Client: The target is a CHRD domain-containing protein from Acetobacteraceae: MPLSGAQQVPPLQIPGGGTAKLTYDPSTRVVTWSITYSGLSSPVTMAHFHGPVPEGKNAPVVLWLTKRNELGPSPITGRATLTPAQAEQFTKGLWYVNVHTQDNPAGEIRGQVVWPKA

The starting nanobody, numbered sequentially along its chain, is: QVQLVESGGGLVQAGGSLRLSCAASGSIDFIILMGWYRQAPGKERELVAAIVFNGYPKYADSVKGRFTISRDNAKNTVYLQMNSLKPEDTAVYYCNFWIFLRVEGGEILEQYWGKGTPVTVSS

The two are predicted to dock like this:
């Protein structure tokens, strides 16, 4: 799934971008992620899932994709087991990925989680 | 409620030094970024220095080698050591923190500013 400044709320006009590669196993509720990016304004500070909201709205952090004590080079990778409530939101497309940078602490590139079976 | 309290500004002769500090009080989960901005009369507010929770500091080109930013995470405090001060450094200096707050449903990231501390560098 693409990550871009245009998907921020409000939108950012920036040259950088990225991609979030997600996997999800509904039998275990395990999500994995691999996030790559390039051309960002400044070093990445953190990345998260946020939700629950549809596209075009901002929401609180629901899951950290980075460790609180790490600045993240590309790629950002990890895994987590979702609670049943998280899994419901996640599979309904109510979460988004947000990548924060030093110059854009509220977020620089963003993408809504979408399922490929549409 | 979060409040930022600045101290350490004042009048100093060119070539002198000042140390600014800014402490956050209130219910704070995690401070991502601590920074100092300045604004001279008739000019836009500009970044002076910033430091992320576990990263290297960033400085404006005009202050590199003269100013040093540091943070004390246990005290929720940022410092700016300003050496070799020039009249061009005269401005109101503002601290700026980006802070996670716990809310219903998760964590939110909020920006906070201090009230500003004037620094005057005389020739």
């Amino acid at each position: 799934m693409p990550l871009s400044g245009a998907q921020q709320v409000p939108p950012l006009q920036i040259p950088g971008g990225g991609t979030a590669k997600l996997t999800y196993d509904p039998s275990t509720r395990v999500v994995t992620w691999s996030i790559t990016y390039s051309g960002l304004s400044s070093p990445v500070t953190m990345a998260h899932f946020h939700g629950p909201v549809p596209e075009g709205k901002n929401a609180p952090v629901v899951l950290w994709l980075t460790k609180r004590n790490e600045l993240g080079p590309s790629p950002i990778t990890g895994r987590a087991t979702l609670t049943p409530a998280q899994a419901e939101q996640f599979t309904k497309g109510l979460w988004y990925v947000n990548v924060h940078t030093q110059d854009n602490p509220a977020g620089e590139i963003r993408g809504q989680v979408v399922w490929p079976k549409a | 409620q979060v409040q930022l309290v600045e101290s350490g500004g004042g009048l100093v002769q060119a070539g002198g030094s000042l140390r600014l500090s800014c402490a956050a009080s209130g219910s704070i989960d995690f401070i991502i970024l601590m920074g100092w901005y300045r604004q001279a009369p008739g000019k836009e507010r500009e970044l002076v220095a910033a430091i992320v929770f576990n990263g290297y500091p960033k400085y404006a080109d005009s202050v590199k080698g003269r100013f040093t930013i540091s943070r004390d995470n246990a005290k929720n405090t940022v410092y700016l050591q300003m050496n070799s001060l020039k009249p061009e450094d005269t401005a109101v200096y503002y601290c700026n923190f980006w802070i996670f707050l716990r809310v219903e449903g998760g964590e939110i990231l909020e920006q906070y500013w201090g009230k500003g501390t004037p620094v005057t560098v005389s020739s």

Consultant: All structures and binding effects here are model predictions, so experiments might show something different.

Client: Will the target be bound less tightly after I32L+F53I+N54S+I108P in the binder?

Consultant: Yes, far less tightly, by prediction. In the starting design, our reference, Ile32 rests on target Met46, Phe53 on the target's Arg68–Glu70 loop and Ile108 on target Pro60, while Asn54 hydrogen-bonds to the backbone of target Asn69. The mutant has no reliable placement, so no single replacement can be blamed.

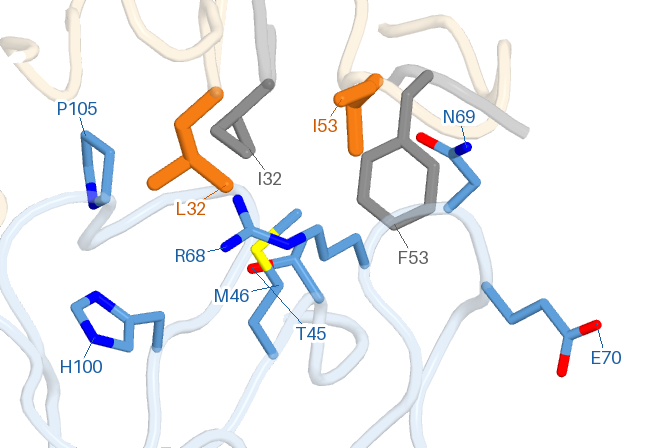
Binder replacements F53I and I32L near target Met46, Arg68, Asn69 and Glu70, with old side chains gray, new ones orange and target residues blue. These views use one predicted model apiece and draw its polar contacts as dashes; the text goes by what most predictions agree on, which may be fewer bonds.

Client: Does K58T+I108E bind more tightly or more loosely than the reference?

Consultant: Neither; it is predicted to bind about as well. Binder Lys58 forms a salt bridge with target Asp103, whereas Thr58 hydrogen-bonds to target Gln102, perhaps compensating. Binder Glu108 only grazes target Pro60, where isoleucine packs. The reference stays.

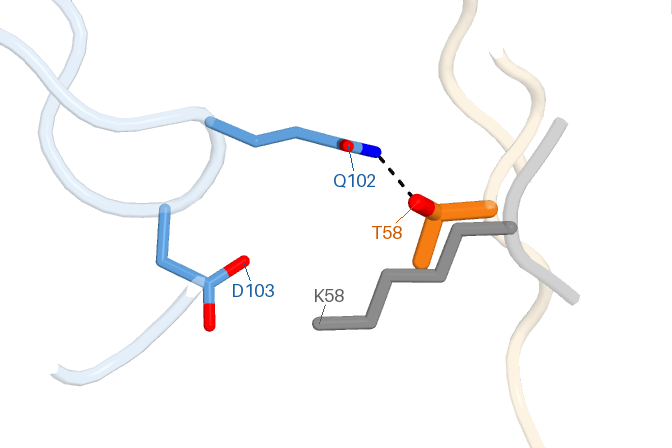
K58T beside target Gln102 and Asp103.

Client: Is N54Q+Y56F worth pursuing for binding?

Consultant: Yes, it is predicted to bind better and becomes the reference. Binder Gln54 gives up the bond to target Asn69. But where binder Tyr56 only brushes target Gln102, Phe56 makes a backbone hydrogen bond to it and leans on target Leu71. Binder Phe53 also gains target Thr45 and Leu71. Covering that nonpolar leucine may help, though neither replacement is isolated.

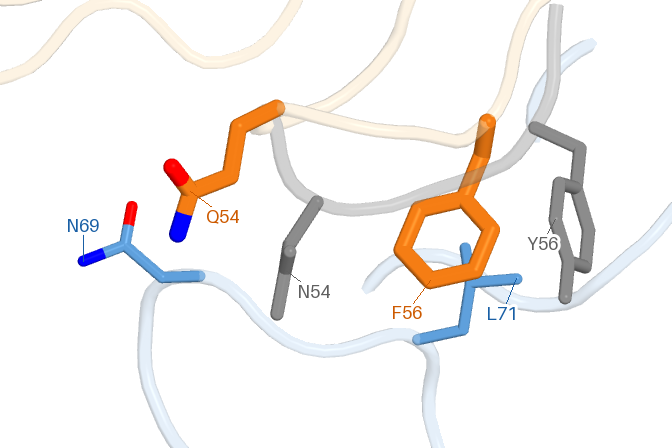
Y56F and N54Q with target Asn69 and Leu71.

Client: Would F53Y hurt how the binder sticks?

Consultant: Yes, it's predicted to hurt. Binder Phe53 lies against target Thr45, Asn69, Glu70 and Leu71; tyrosine keeps only Asn69, and binder Phe56 loses Leu71 too. The added hydroxyl may be hard to accommodate against this loop.

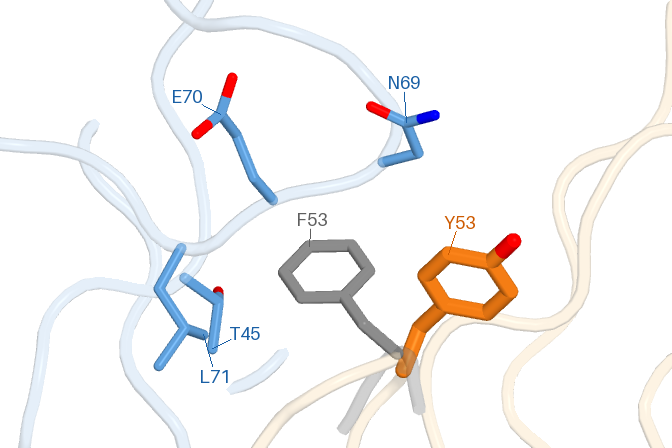
F53Y among target Thr45, Asn69, Glu70 and Leu71.

Client: Say what W98V does to the interaction.

Consultant: It greatly loosens the predicted interaction. Binder Trp98, in CDR3, covers target Pro105 and Ala106, and with valine no dependable complex emerges. A small branched side chain probably cannot replace the broad ring over this nonpolar patch.

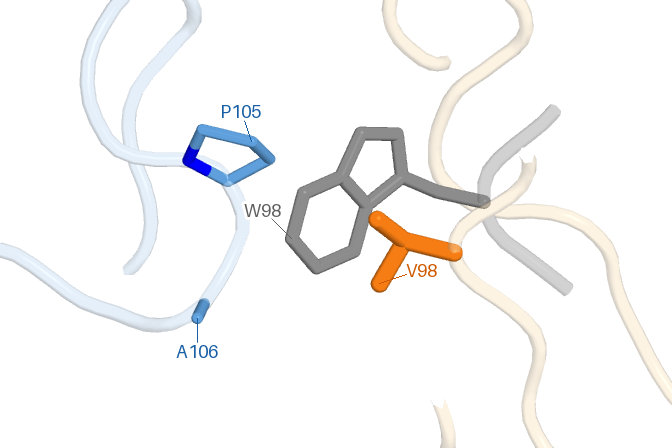
W98V beside target Pro105 and Ala106.

Client: Will the target be bound less tightly after W98M+G106Y?

Consultant: Yes, predicted binding is far weaker. The binder again loses its ring over target Pro105 and Ala106, while Gly106, which skims target Pro60 and Val61, becomes bulky. The new contacts are uncertain. Losing tryptophan could be enough, so the tyrosine's effect is unknown.

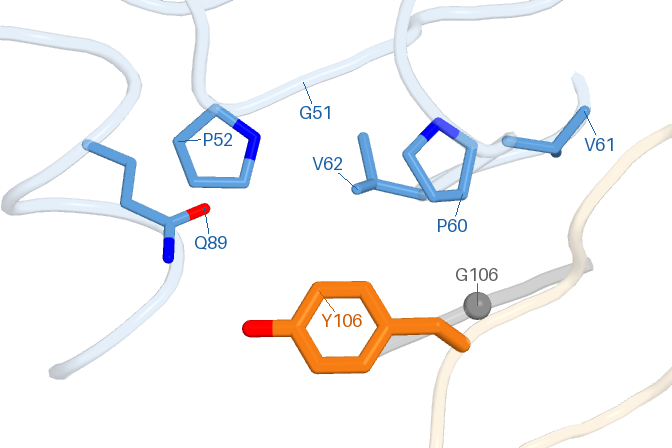
G106Y near target Pro60, Val61 and Val62.

Client: Does R102P bind more tightly or more loosely?

Consultant: More tightly, by prediction, so it joins N54Q+Y56F in the reference. Neither arginine nor proline at this CDR3 position holds a steady contact with the target, so contacts don't explain the gain. Proline restricts the backbone and might favor the loop's bound shape.

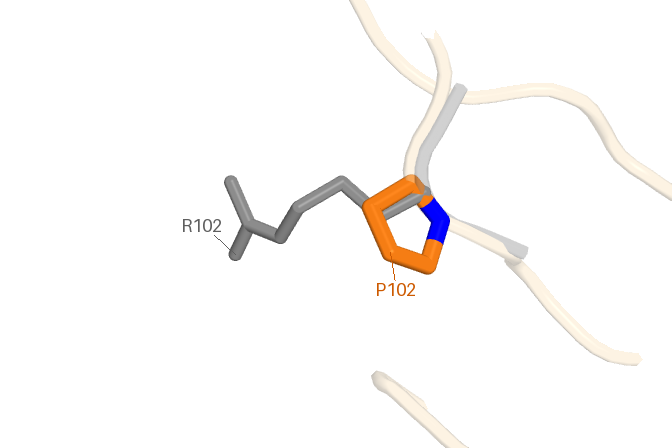
R102P, with no target residue close enough to be drawn.

Client: Is F53H+F56Y+K58E+V103I worth pursuing?

Consultant: No, it is expected to bind far worse, and its position on the target is unresolved. In the reference, Phe53 and Phe56 share target Leu71, Val103 meets target Pro60, and Lys58 pairs with target Asp103. Glutamate could repel that aspartate and histidine offers less nonpolar surface, but these effects cannot be separated.

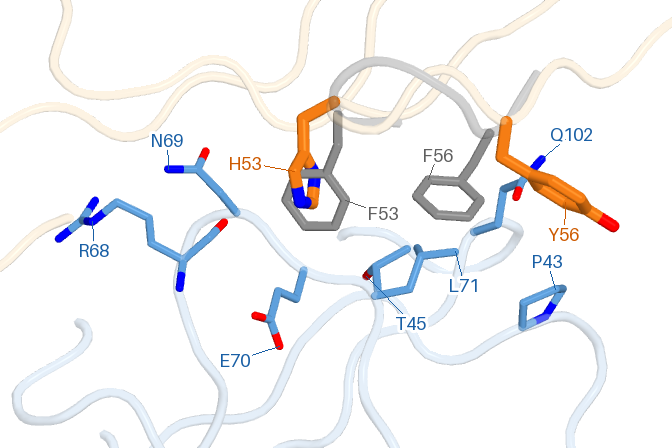
F53H and F56Y near target Arg68, Asn69, Glu70, Leu71 and Gln102.

Client: Would F30L+P57I hurt binding?

Consultant: No, the prediction shows no real effect, and the reference stays. In CDR1, binder Leu30 meets target Trp64 and Arg68 as phenylalanine does. Binder Ile57 just reaches target Gln102, whereas proline has no lasting contact. Meanwhile, binder Phe56 gains target Pro43 and binder Phe53 loses target Arg68.

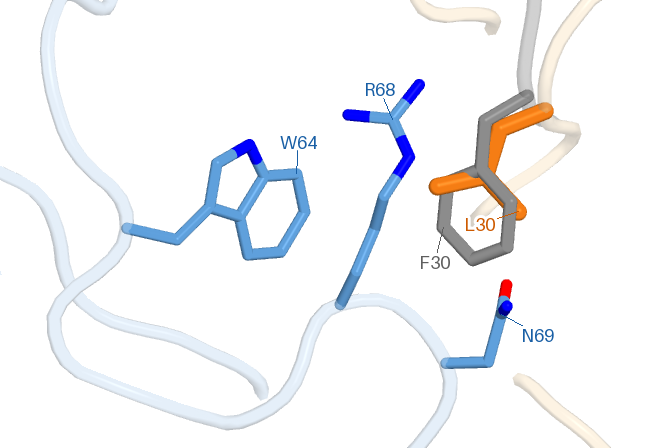
F30L beside target Trp64, Arg68 and Asn69.

Client: Say what I108V does to the interaction.

Consultant: Nothing notable; the modelled interaction holds. Both side chains sit against target Pro60, so isoleucine's extra carbon appears dispensable. The reference keeps Ile108.

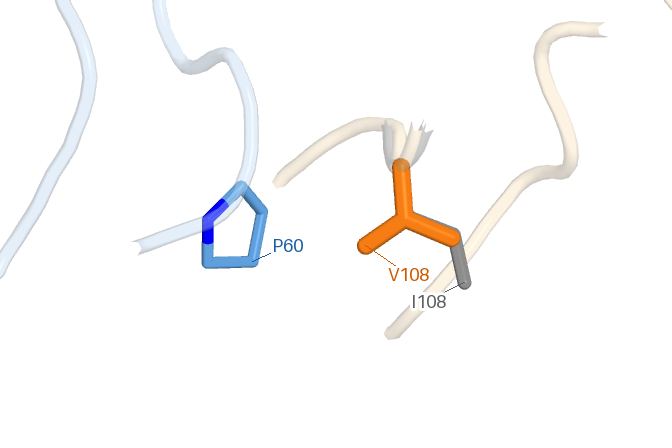
I108V beside target Pro60.

Client: Will the target be bound less tightly after F53R+W98L?

Consultant: Yes, far less tightly in the prediction, with no trustworthy bound arrangement. The binder loses aromatic rings against both the target's Arg68–Leu71 loop and its Pro105–Ala106 patch. That fits a need for Trp98, although the arginine may contribute.

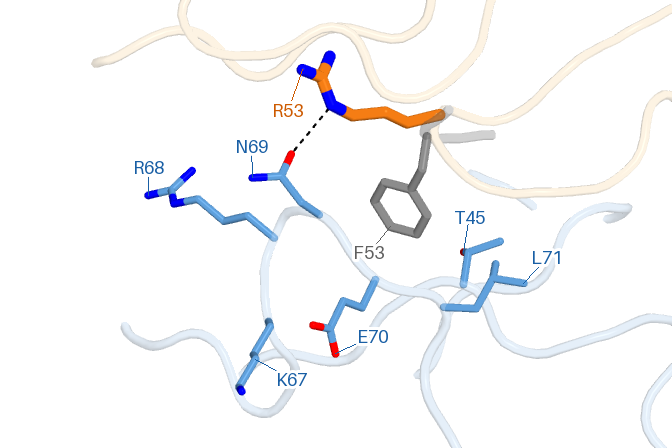
F53R near target Thr45, Arg68, Asn69, Glu70 and Leu71.

Client: Does P57I alone bind more tightly or more loosely?

Consultant: More loosely, by prediction. Binder Ile57 adds only a glancing touch on target Gln102. Binder Gln54 gains target Thr45 and Leu71, but binder Phe53 loses target Glu70 and Leu71, and binder Phe56 loses its backbone bond to Gln102. CDR2 seems to shift, at a cost that depends on context, given the neutral result alongside F30L.

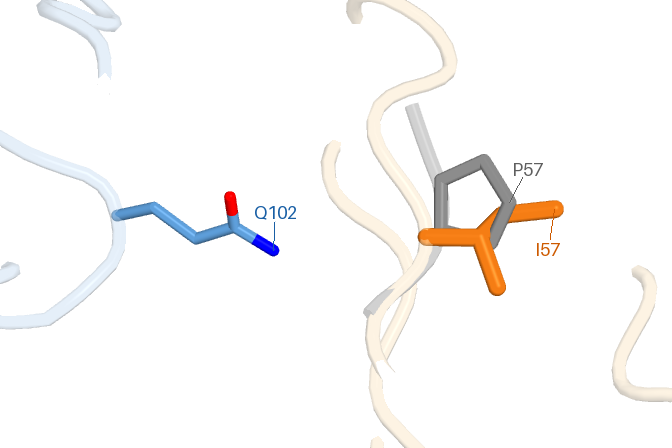
P57I beside target Gln102.

Client: Is F30L+L33K worth pursuing?

Consultant: Not for binding, which is predicted to be about unchanged. Binder Leu30 keeps target Trp64 and Arg68. Binder Leu33 scarcely reaches target Gln102 and Pro105, while lysine hydrogen-bonds to the Gln102 backbone. Binder Phe53 loses target Arg68 and Leu71, possibly offsetting that bond. Neither replacement is adopted here.

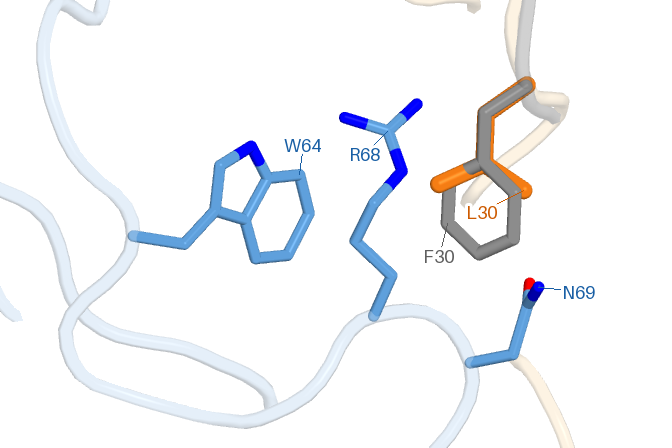
F30L with target Trp64, Arg68 and Asn69.

Client: Would F30L by itself hurt?

Consultant: No, no real effect is expected, and the reference stands. Leucine preserves the packing against target Trp64 and Arg68, though binder Phe56 loses its backbone bond to target Gln102. Binder position 30 apparently needs no aromatic ring.

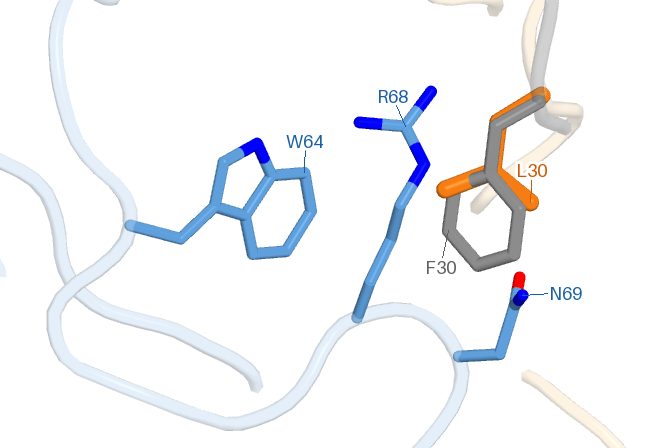
F30L near target Trp64, Arg68 and Asn69.

Client: Say what V52H+F53Q+G105W+E107V does to the interaction.

Consultant: It loosens the computed interaction severely, leaving no credible placement. In the reference, Glu107 pairs backbones with target Val61, hydrogen-bonds to target Trp64 and forms a salt bridge with target Arg68; valine's side chain can make no such bonds. The binder's packing residues Val52 and Phe53 also turn polar, and its Gly105 becomes bulky beside target Val61 and Val62. Any of these could matter.

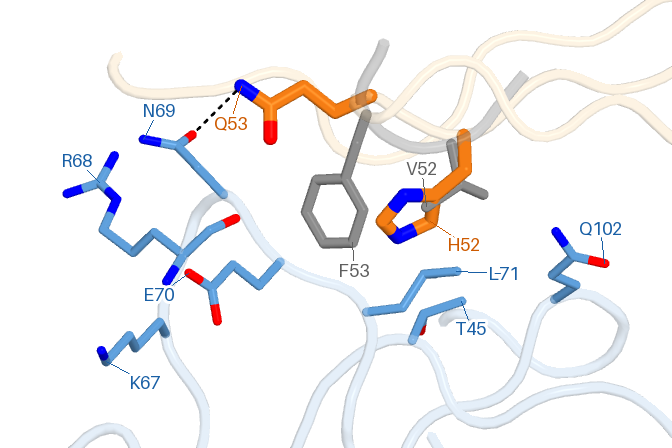
F53Q and V52H near target Thr45, Arg68, Leu71 and Gln102.

Client: Will the target be bound less tightly after V52N+F56Y+K58R+F100L?

Consultant: Yes, less tightly, by prediction. Binder Asn52 hydrogen-bonds to target Gln102 but lacks valine's packing against target Thr45. Binder Leu100 keeps target Trp64 while losing phenylalanine's reach to target Met46 and Val61, and binder Phe53 loses target Arg68. The binder's Tyr56 preserves the Phe56 contacts, its Arg58 still pairs with target Asp103, and its Gln54 gains target Asn69 and Leu71. No single cause is isolated.

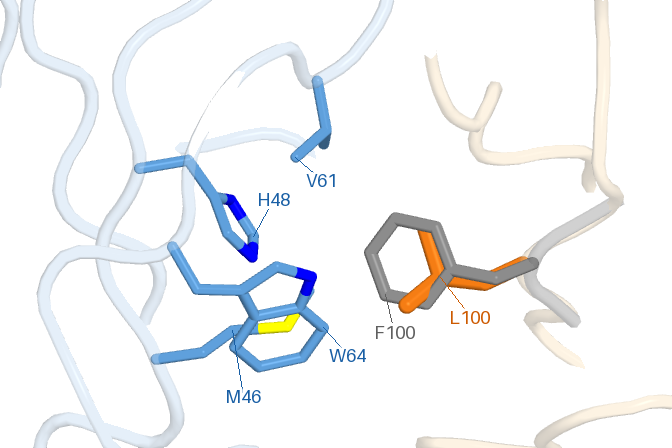
F100L among target Met46, His48, Val61 and Trp64.

Client: Does F30G+V52I bind more tightly or more loosely?

Consultant: More loosely, in the prediction. Binder Ile52 keeps target Thr45 and Gln102 and adds Leu71, but binder Gly30 has no side chain to lay against target Trp64 and Arg68. That lost packing is a plausible cause, though the isoleucine is not cleared.

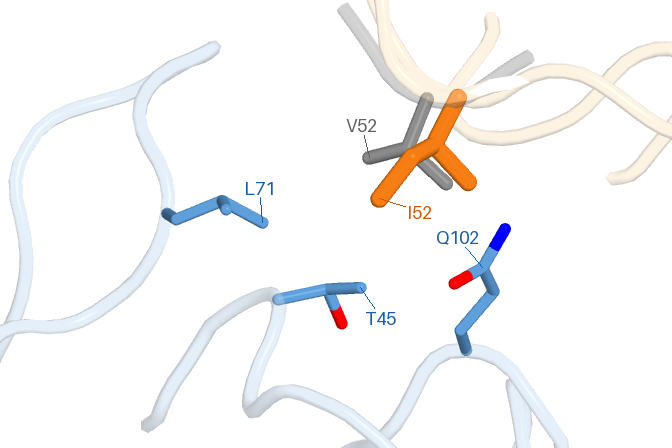
V52I beside target Thr45, Leu71 and Gln102.

Client: Is L33K+F56Y+P57I+F100L worth pursuing?

Consultant: Yes, it is predicted to bind better and becomes the reference. Binder Lys33 turns leucine's faint contacts into a hydrogen bond to the target Gln102 backbone and packing against target Pro105. Binder Tyr56 loses the backbone bond but lies against target Pro43, Leu71 and Gln102. Binder Ile57 has no stable contact, and binder Leu100 keeps only target Trp64.

Binder Gln54 now bonds to the backbones of target Thr45 and Arg68, while binder Phe53 releases target Asn69, Glu70 and Leu71. Each replacement also appears in a neutral or worse mutant, so the benefit probably depends on the combination.

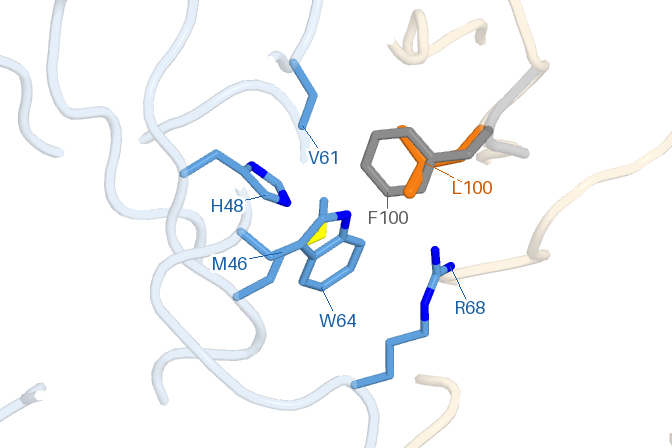
F100L near target Met46, Val61, Trp64 and Arg68.

Client: Which design is best overall?

Consultant: That one, carrying L33K+N54Q+P57I+F100L+R102P, with position 56 back to its original tyrosine. It has a confidently modelled interface and is predicted to bind far better than the start: QVQLVESGGGLVQAGGSLRLSCAASGSIDFIIKMGWYRQAPGKERELVAAIVFQGYIKYADSVKGRFTISRDNAKNTVYLQMNSLKPEDTAVYYCNFWILLPVEGGEILEQYWGKGTPVTVSS

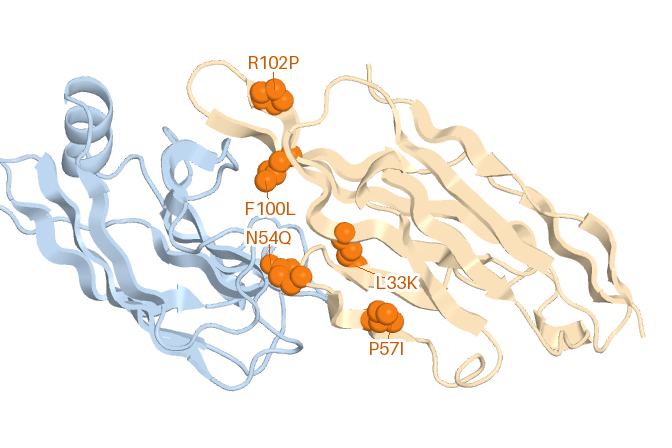
The final complex, with the target pale blue, the binder pale orange and side chains that differ from the start as orange spheres.

Client: What does this target want from a binder?

Consultant: The predictions favor nonpolar packing supported by hydrogen bonds to the target's backbone. In the binder's CDR3, they favor Trp98 over target Pro105 and Ala106, and Pro102, perhaps for loop shape. Binder Glu107 links target Val61, Trp64 and Arg68, though its contribution is never isolated. Leucine can suffice at binder position 100, and position 108 tolerates valine.

In the binder's CDR2, they favor Val52 against target Thr45 and Gln102, Phe53 by the target's Arg68 loop, Gln54 reaching the target backbone, and an aromatic residue at 56 over target Leu71. The salt bridge from binder Lys58 appears replaceable. In CDR1, phenylalanine or leucine suits position 30, Ile32 covers target Met46, and Lys33 suits the final combination.

They argue against shrinking binder Trp98 or making Phe53 more polar and, less certainly, against glycine at 30 or a negative charge at 58. Judge replacements in context: P57I weakens predicted binding alone, yet belongs to the best design.